Nanobody design against a bacterial BrnT family toxin

The target is a BrnT family toxin with this sequence: MRFEWDERKAAVNERKHEVSFHEATTVFSDPLSATISDPLHSGPGEERSVTMGLSARGNLLVVVHLDWDEVIRIISARRASRRERVSYEKAIEK

The starting nanobody, numbered sequentially along its chain, is: EVQLVESGGGVVQPGGSLRLSCVASRIISRIYTMAWYRQTPGNQRDWLATITINGITYYADSVKGRFTVSRDNAKNTVYLQMNSLRPEDTALYYCRDSVRDYWGQGTLVTVSS

This is the structural model for those sequences.
């Protein structure tokens, strides 16, 4: 699994959300992460997904990405809201 | 209400060792992903180590090889074993429940020559 992104977008995202895309990649190693498709923002060959999971630093992140073969393109990353965190907690306590 | 309690801090000489404990109590029925941080006055909290529910560990470069995080699920406790301590490790050390976003009060570690 490989990761890619636009460096300009990564810098903007880090300034806005205080989350690096390097940290965001670690969310995909969280065995308890959850991924949903975003068909409203997806097109042919450009299926967007949203993954919520814990980063290696223990931050709960929401990562928007595109997937191609073995490559994940990171579009944005931010910390989860309180409501999202509650949802994550409930899912893993089942 | 107190949900996480750190302990084990103290004064040690450079090269010494300490073992910190973080005990989860009250509302926390079991621990999931837990992390350790430290903070010096006037600075943000620095991430040190994470241990996942499956026992996978991650470390910041500054402590890799010197610090070891571990867990004892039966005791709802996470440990940070700190070896080869340096004066720059002097800080207030916190544990965090990364799932619920709970923080302990911190335990002070002083490394003085």
């Amino acid at each position: 699994m490989r990761f890619e992104w636009d460096e300009r977008k990564a810098a903007v995202n880090e300034r806005k959300h205080e989350v690096s895309f390097h940290e965001a990649t670690t969310v995909f190693s969280d065995p308890l992460s959850a991924t949903i498709s975003d068909p409203l923002h997806s097109g042919p060959g450009e299926e967007r997904s949203v993954t919520m999971g814990l980063s290696a630093r223990g931050n709960l992140l929401v990562v928007v990405h595109l997937d191609w073969d073995e490559v994940i393109r990171i579009i944005s990353a931010r910390r989860a809201s309180r409501r999202e965190r509650v949802s994550y907690e409930k899912a893993i306590e089942k | 209400e107190v949900q996480l309690v750190e302990s084990g801090g103290g004064v040690v000489q450079p090269g010494g060792s300490l073992r910190l404990s973080c005990v989860a109590s009250r509302i926390i029925s079991r621990i999931y992903t837990m992390a350790w941080y430290r903070q010096t006055p006037g600075n943000q909290r620095d991430w040190l180590a994470t241990i996942t529910i499956n026992g996978i560990t991650y470390y910041a470069d500054s402590v890799k090889g010197r610090f070891t995080v571990s867990r004892d699920n039966a005791k709802n406790t996470v440990y940070l074993q700190m070896n080869s301590l340096r004066p720059e490790d002097t800080a207030l050390y916190y544990c965090r429940d990364s799932v619920r976003d709970y923080w302990g009060q911190g335990t002070l570690v002083t490394v003085s020559s």

Nothing here has been measured, and all structures and effects on binding are computed predictions.

The first design swaps binder Asp101 to Lys, and what this does, in the prediction, is sharply reduce binding. Asp101 sits in CDR3 against target Arg85, and with lysine there the model finds no reliable placement for the nanobody. Replacing a negative side chain with a positive one beside an arginine probably creates repulsion. The starting nanobody remains the parent sequence, the best so far and the base for the next swap.

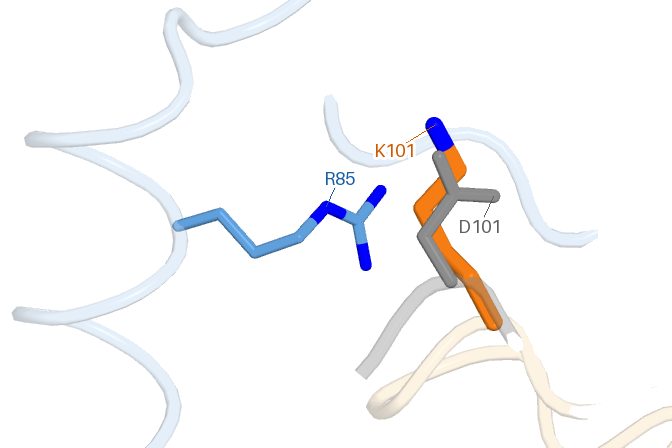
Binder Asp101 to Lys beside target Arg85, with the old side chain in gray, the new one in orange and the target in blue. In every panel, a dashed line is a polar contact in that particular model; the text goes by what most predictions agree on, which may be fewer bonds.

Swapping binder Thr50 to Asp and Arg96 to Thr seems to diminish predicted affinity greatly. In the parent sequence, Thr50 in CDR2 hydrogen bonds to the backbone of target Ala56, while Arg96 in CDR3 bonds to target Asn59 and the backbone of Gly58. The variant has no dependable pose. Removing Arg96 could relieve repulsion from target Arg79 and Arg85, but any such benefit appears outweighed, and neither swap can be blamed alone.

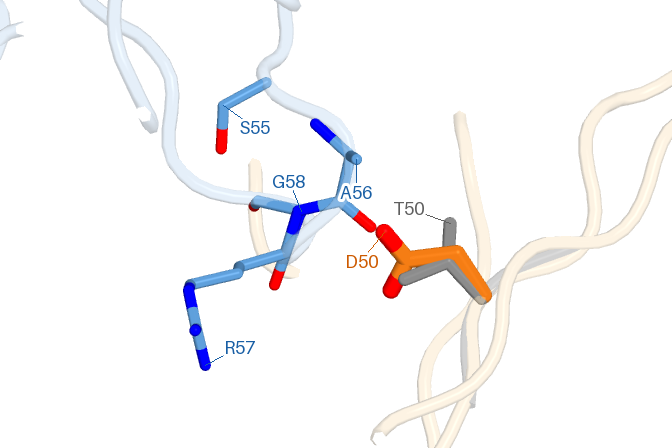
Binder Thr50 to Asp near target Ser55 through Gly58, with the variant laid onto the parent's pose.

Going by the model, binder Thr50 to Leu on its own is a large loss for binding. Leucine has no hydroxyl to offer the backbone of target Ala56, and the complex becomes uncertain. The site probably suits the small size of threonine as well as its ability to donate a hydrogen bond.

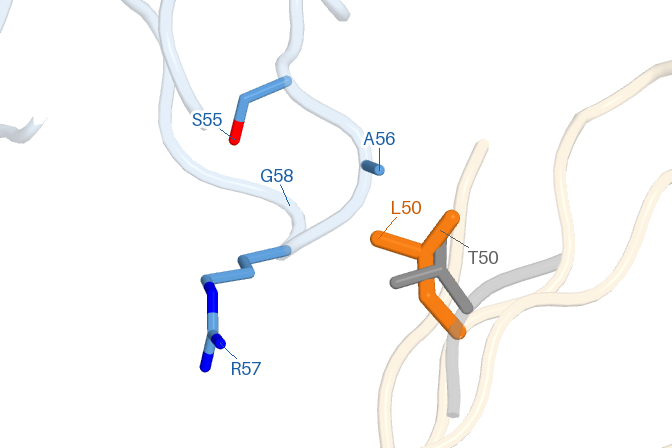
Binder Thr50 to Leu beside target Ser55, Ala56, Arg57 and Gly58.

If the binder takes on Ile28 to Leu and Ser98 to Gly, its engagement with the target is expected to be enhanced. Position 28 in CDR1 makes no lasting contact with either side chain. In CDR3, Gly98 gives up the serine's contacts with target Gly58 but keeps the backbone hydrogen bond to target Arg85. Elsewhere, binder Arg30 gains a salt bridge to target Glu93 and binder Tyr32 gains a hydrogen bond and packing with target Glu89, while binder Val99 leaves target Ile92. Glycine may let the loops settle differently, though the two swaps are not tested apart. Both enter the parent sequence.

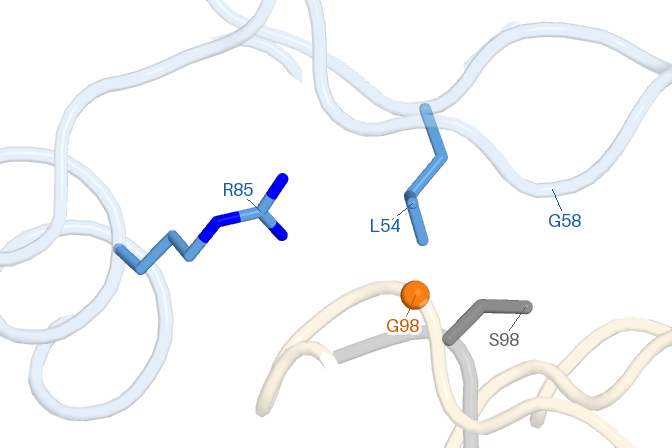
Binder Ser98 to Gly with target Leu54, Gly58 and Arg85.

The variant with binder Thr52 to Tyr and Asn54 to His is predicted to bind less strongly. In CDR2, Thr52 has no consistent partner, whereas Tyr52 hydrogen bonds to the backbone of target Thr26, Leu54 and Ala56 and lies against Ser29, Asp30 and Ala56. Binder His54 rests on target Pro31, which the asparagine only grazes. The pose shifts, however, and although other contacts form, binder Tyr32 loses its hold on target Glu89 and Ile92. The gains around CDR2 apparently do not repay that loss, and the design is set aside.

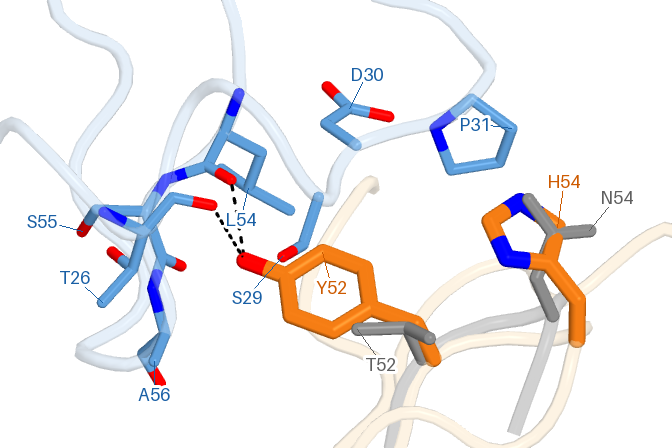
Binder Thr52 to Tyr and Asn54 to His near target Thr26, Pro31 and Ala56, with the old binder laid onto the new pose.

What binder Arg100 to Gln does, basically, is cut predicted binding by a wide margin. Arg100 in CDR3 forms a salt bridge with target Glu89, which neutral glutamine cannot reproduce, and the variant does not dock convincingly. That charge pair probably helps anchor the parent's pose.

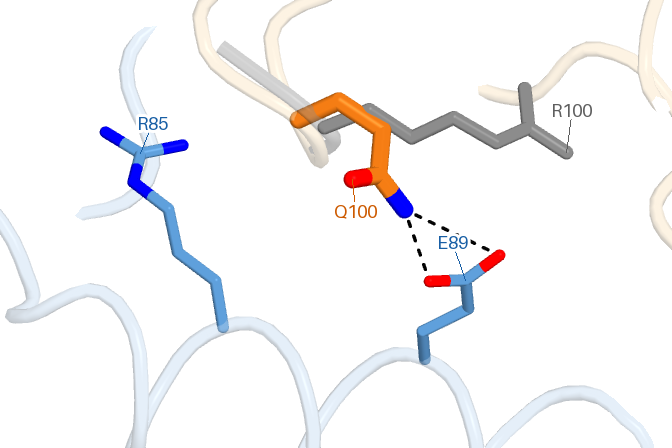
Binder Arg100 to Gln with target Arg85 and Glu89.

Combining binder Tyr32 to Arg, Tyr58 to Thr and Arg96 to Trp seems to lower modelled affinity severely. In the parent sequence, Tyr32 in CDR1 hydrogen bonds to target Glu89 and Glu93 and touches Ile92, and Tyr58 in CDR2 covers target Ala56. Binder Arg96 is by now merely close to the like charges of target Arg79 and Arg85. No trustworthy pose emerges, so lost aromatic packing and the bulk of tryptophan are both possible causes.

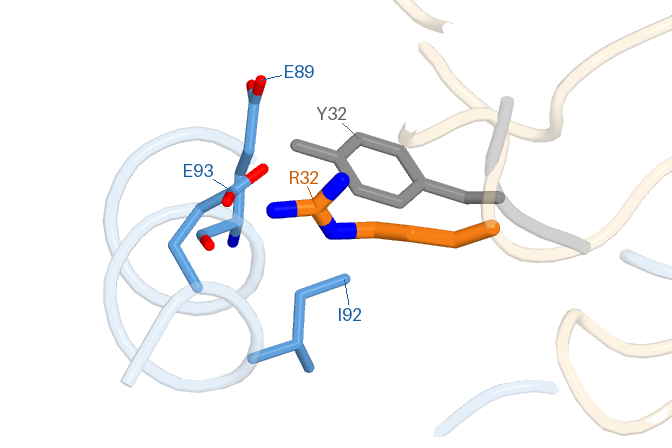
Binder Tyr32 to Arg near target Glu89, Ile92 and Glu93, with the variant laid onto the parent's pose.

The design with binder Thr33 to Ser probably binds less strongly, according to the model. Thr33 in CDR1 packs against target Leu54, while serine only brushes Leu54 and Gly58. The hydrogen bond from binder Tyr32 to target Glu89 also disappears. Serine keeps the hydroxyl but lacks the methyl group, which suggests that this small hydrophobic contact matters.

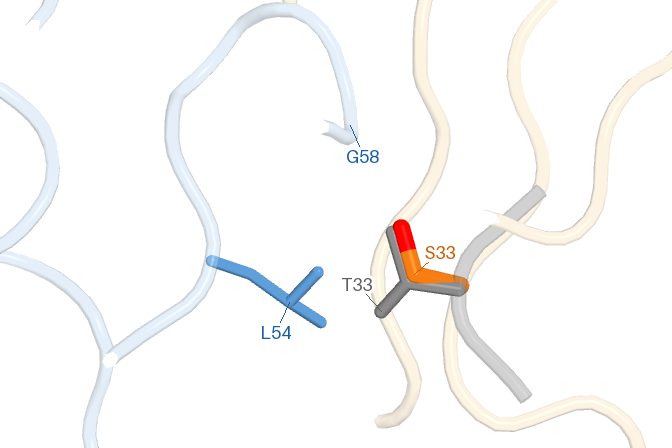
Binder Thr33 to Ser with target Leu54 and Gly58.

If the binder takes on Thr33 to Ser together with Thr52 to Tyr, its engagement is predicted to be impaired. Tyr52 again reaches the target backbone, at Thr26 and Leu54 through Ala56, while Ser33 hardly meets target Leu54. The pose shifts, separating binder Arg30 from target Glu93 and binder Tyr32 from target Glu89. A weaker CDR1 grip plausibly outweighs the new bonds, and the parent sequence stays as it is.

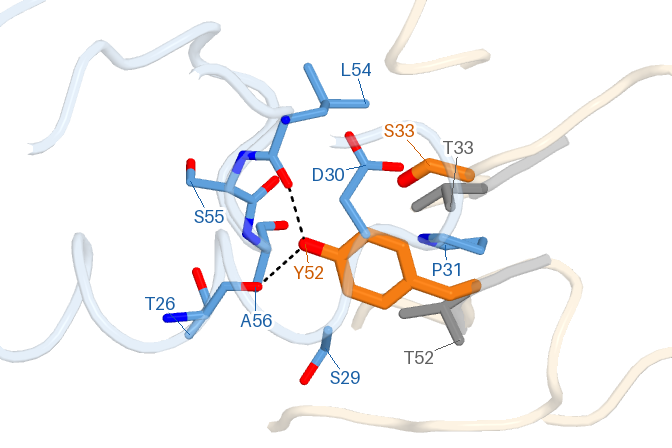
Binder Thr52 to Tyr and Thr33 to Ser near target Thr26, Leu54 and Ala56, with the old binder laid onto the new pose.

As computed, binder Tyr32 to Phe is a loss for binding. The ring still lies against target Glu89, Ile92 and Glu93, but the hydrogen bonds to both glutamates go, as does the salt bridge from binder Arg30 to target Glu93. In this pose, a ring held beside two acidic side chains seems to need its hydroxyl.

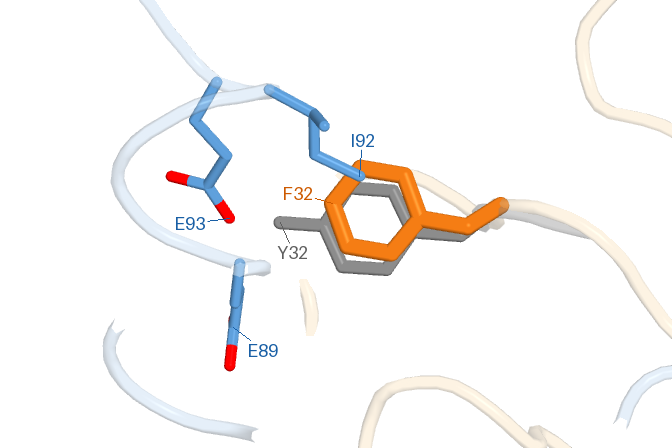
Binder Tyr32 to Phe with target Glu89, Ile92 and Glu93.

The variant with binder Thr52 to Tyr, Asn54 to His and Gly98 to Asn is expected to bind more strongly. Tyr52 bonds to the backbone of target Thr26, Leu54, Ser55 and Ala56, and both it and His54 rest on target Pro31. Asn98 keeps the backbone bond to target Arg85 and adds packing against target Leu54. As the pose shifts, binder Trp47 bonds to the backbone of target Ala56, binder Ile56 meets target Ser29, and binder Tyr32 trades target Glu89 for Leu32. Binder Arg30 loses its salt bridge.

The same two CDR2 swaps fare worse than the parent when position 98 is glycine, so Asn98 makes the difference in this combination, perhaps by supporting the shifted pose from the CDR3 side. All three swaps join the parent sequence.

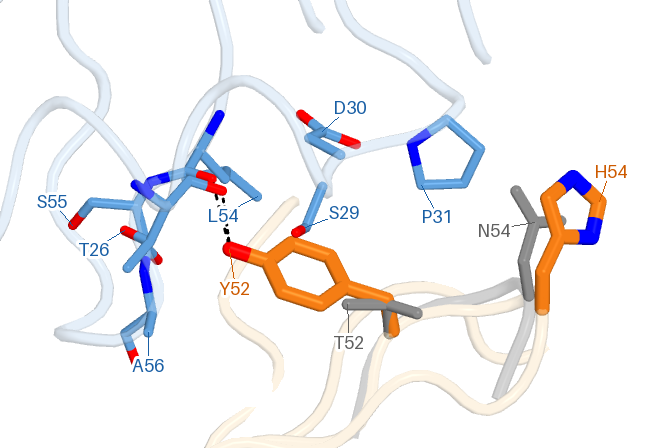
Binder Thr52 to Tyr and Asn54 to His near target Thr26, Pro31 and Leu54 through Ala56, with the old binder laid onto the new pose.

What binder Thr33 to Tyr, Thr50 to Ile and Ile56 to Asn do together is greatly reduce predicted binding. The parent's residues contact target Leu54, Ala56 and Ser29 respectively, and the variant cannot be placed with confidence. Tyrosine may crowd a site that fits threonine, isoleucine lacks the hydroxyl at position 50, and asparagine offers less nonpolar surface at position 56. Their separate costs are unknown.

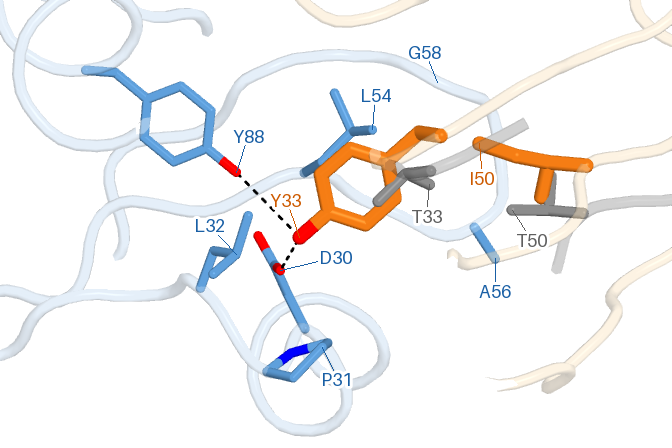
Binder Thr33 to Tyr and Thr50 to Ile among target residues including Leu32, Leu54, Ala56 and Tyr88.

Swapping binder Thr50 to Ile, Arg96 to Tyr and Val99 to Trp seems to diminish computed affinity drastically. In the parent sequence, Thr50 and Arg96 bond to the backbone of target Ala56 and Gly58 respectively, and Val99 in CDR3 nestles among target Leu54, Tyr88 and Ile92. The model settles on no clear complex for the variant. Tryptophan may be too large for the valine's hydrophobic patch, but either of the other swaps could also be responsible.

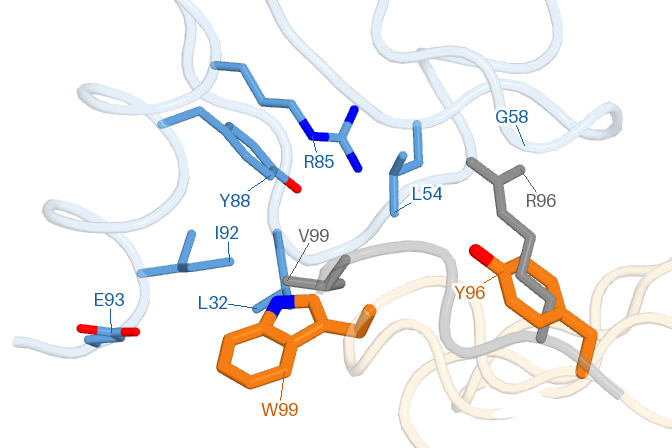
Binder Val99 to Trp and Arg96 to Tyr near target Leu54, Gly58, Arg85, Tyr88 and Ile92.

Taken together, binder Tyr32 to Arg and His54 to Ile are a heavy predicted loss for binding. Arg32 leaves target Leu32 but stays against Ile92 and bonds to its backbone, while Ile54 still touches target Pro31. These local changes do not explain so large a drop. The cause may lie elsewhere, since binder Thr33 loses target Leu54, binder Tyr52 loses target Pro31, and binder Val99 loses its backbone bond to target Arg85.

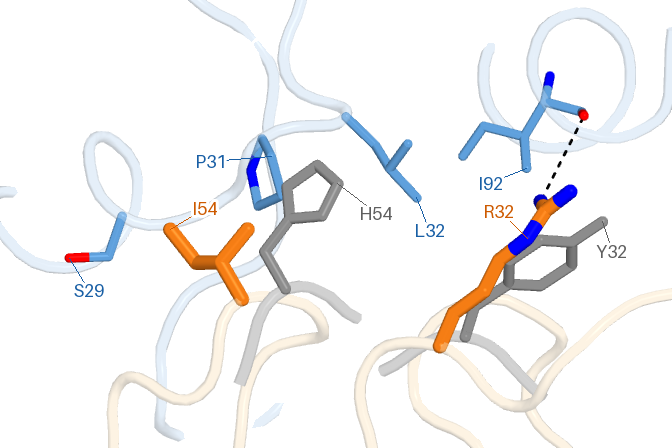
Binder Tyr32 to Arg and His54 to Ile with target Ser29, Pro31, Leu32 and Ile92.

If the binder takes on Tyr32 to Asn, Thr50 to His and His54 to Tyr, its modelled engagement is badly impaired. In the parent sequence, position 32 meets target Leu32 and Ile92, position 50 meets target Ala56 and position 54 meets target Pro31. The variant yields no credible pose for comparison. A ring at position 50 is a reasonable suspect given the leucine result, though it is not isolated here.

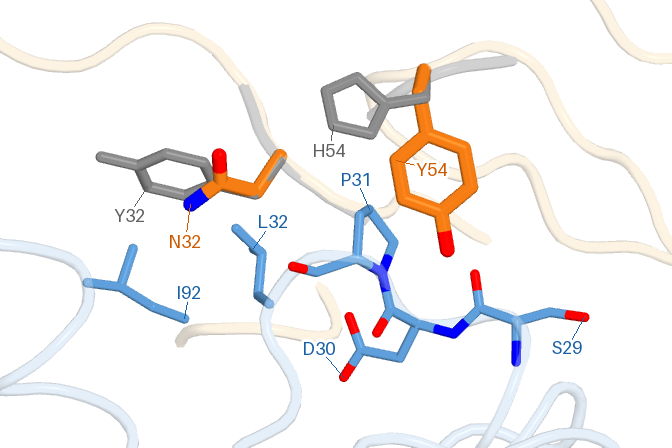
Binder His54 to Tyr and Tyr32 to Asn near target Pro31, Leu32 and Ile92, with the variant laid onto the parent's pose.

The design with binder Thr50 to Met is predicted to bind far less strongly. Threonine both packs against target Ala56 and bonds to its backbone, whereas methionine leaves the docking unresolved. Even a flexible side chain appears unsuitable here when it is longer and has no hydroxyl.

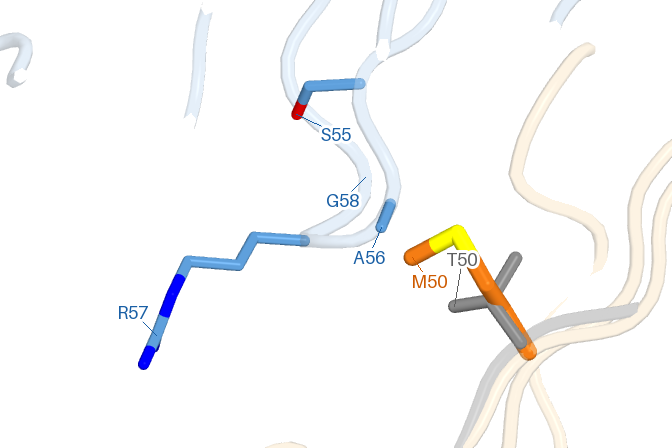
Binder Thr50 to Met near target Ser55 through Gly58, with the variant laid onto the parent's pose.

What binder Tyr32 to Gly does, in the model, is boost binding. The ring's packing against target Leu32 and Ile92 is lost, and glycine scarcely reaches Ile92. In exchange, binder Arg30 now lies against target Ile92, binder Ile53 against target Leu32, and binder Tyr52 against target Ala56. Tyr32 no longer bonds to the glutamates in the shifted pose, so removing it may cost little and let its neighbors move closer. The swap is carried forward.

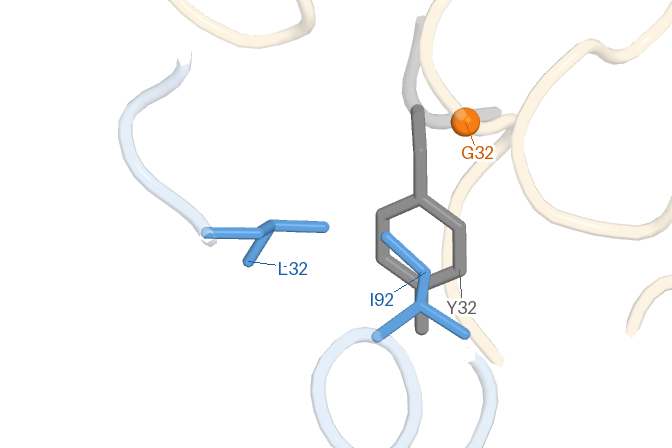
Binder Tyr32 to Gly with target Leu32 and Ile92.

Combining binder Tyr52 to Lys, Ile53 to Leu and Ile56 to Leu seems to diminish predicted affinity steeply. In the parent sequence, Tyr52 is bonded into the target backbone, Ile53 touches target Leu32 and Ile92, and Ile56 touches target Ser29. The variant has no well-defined pose. Lysine is unlikely to replace the tyrosine's ring and hydroxyl, although the altered branching of the leucines may also contribute.

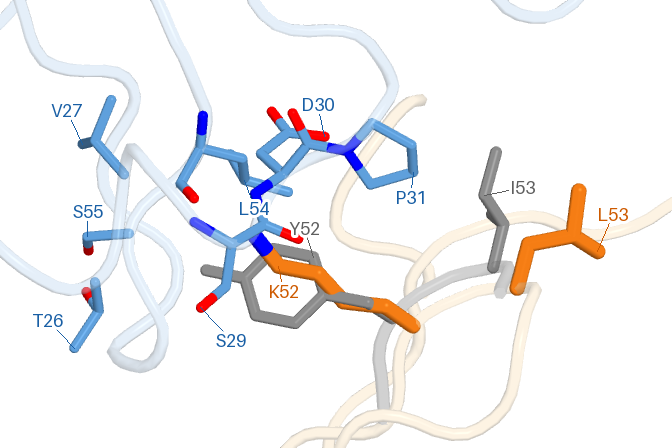
Binder Tyr52 to Lys and Ile53 to Leu near target Thr26, Ser29, Pro31 and Leu54, with the variant laid onto the parent's pose.

The best design overall differs from the starting nanobody by Ile28 to Leu, Tyr32 to Gly, Thr52 to Tyr, Asn54 to His and Ser98 to Asn. It is predicted to bind far better than the start, with a confidently modelled interface. Its sequence is: EVQLVESGGGVVQPGGSLRLSCVASRILSRIGTMAWYRQTPGNQRDWLATIYIHGITYYADSVKGRFTVSRDNAKNTVYLQMNSLRPEDTALYYCRDNVRDYWGQGTLVTVSS

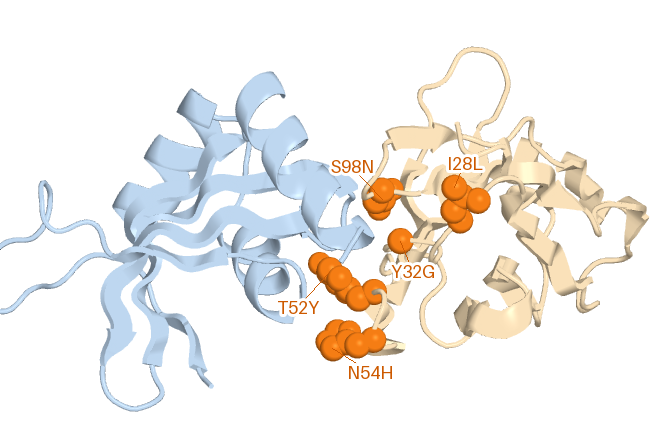
The final complex, with the target in pale blue, the binder in pale orange and the side chains that differ from the start as orange spheres.

Against this target, the predictions favor a binder that hydrogen bonds to the backbone from target Leu54 to Gly58, using binder Tyr37, Trp47, Thr50, Tyr52 and Arg96. Position 50 appears to need a small hydroxyl side chain, as every design that replaces the threonine fares far worse. Binder Tyr52 and His54 add rings against target Pro31, but they pay off only in designs that also carry Asn98. The hydrophobic surface of target Leu32, Leu54, Tyr88 and Ile92 is served by compact branched side chains at binder Thr33, Ile53 and Val99, while the binder backbone at positions 98 and 99 holds target Arg85.

The preference at binder position 32 seems to follow the pose, with tyrosine favored over phenylalanine while it reaches the target's glutamates, and glycine favored over tyrosine after the shift. The predictions argue against lengthening binder Thr50 and, at least in the earlier pose, against trimming Thr33 to serine, neutralizing Arg100 or placing a positive charge at position 101 beside target Arg85.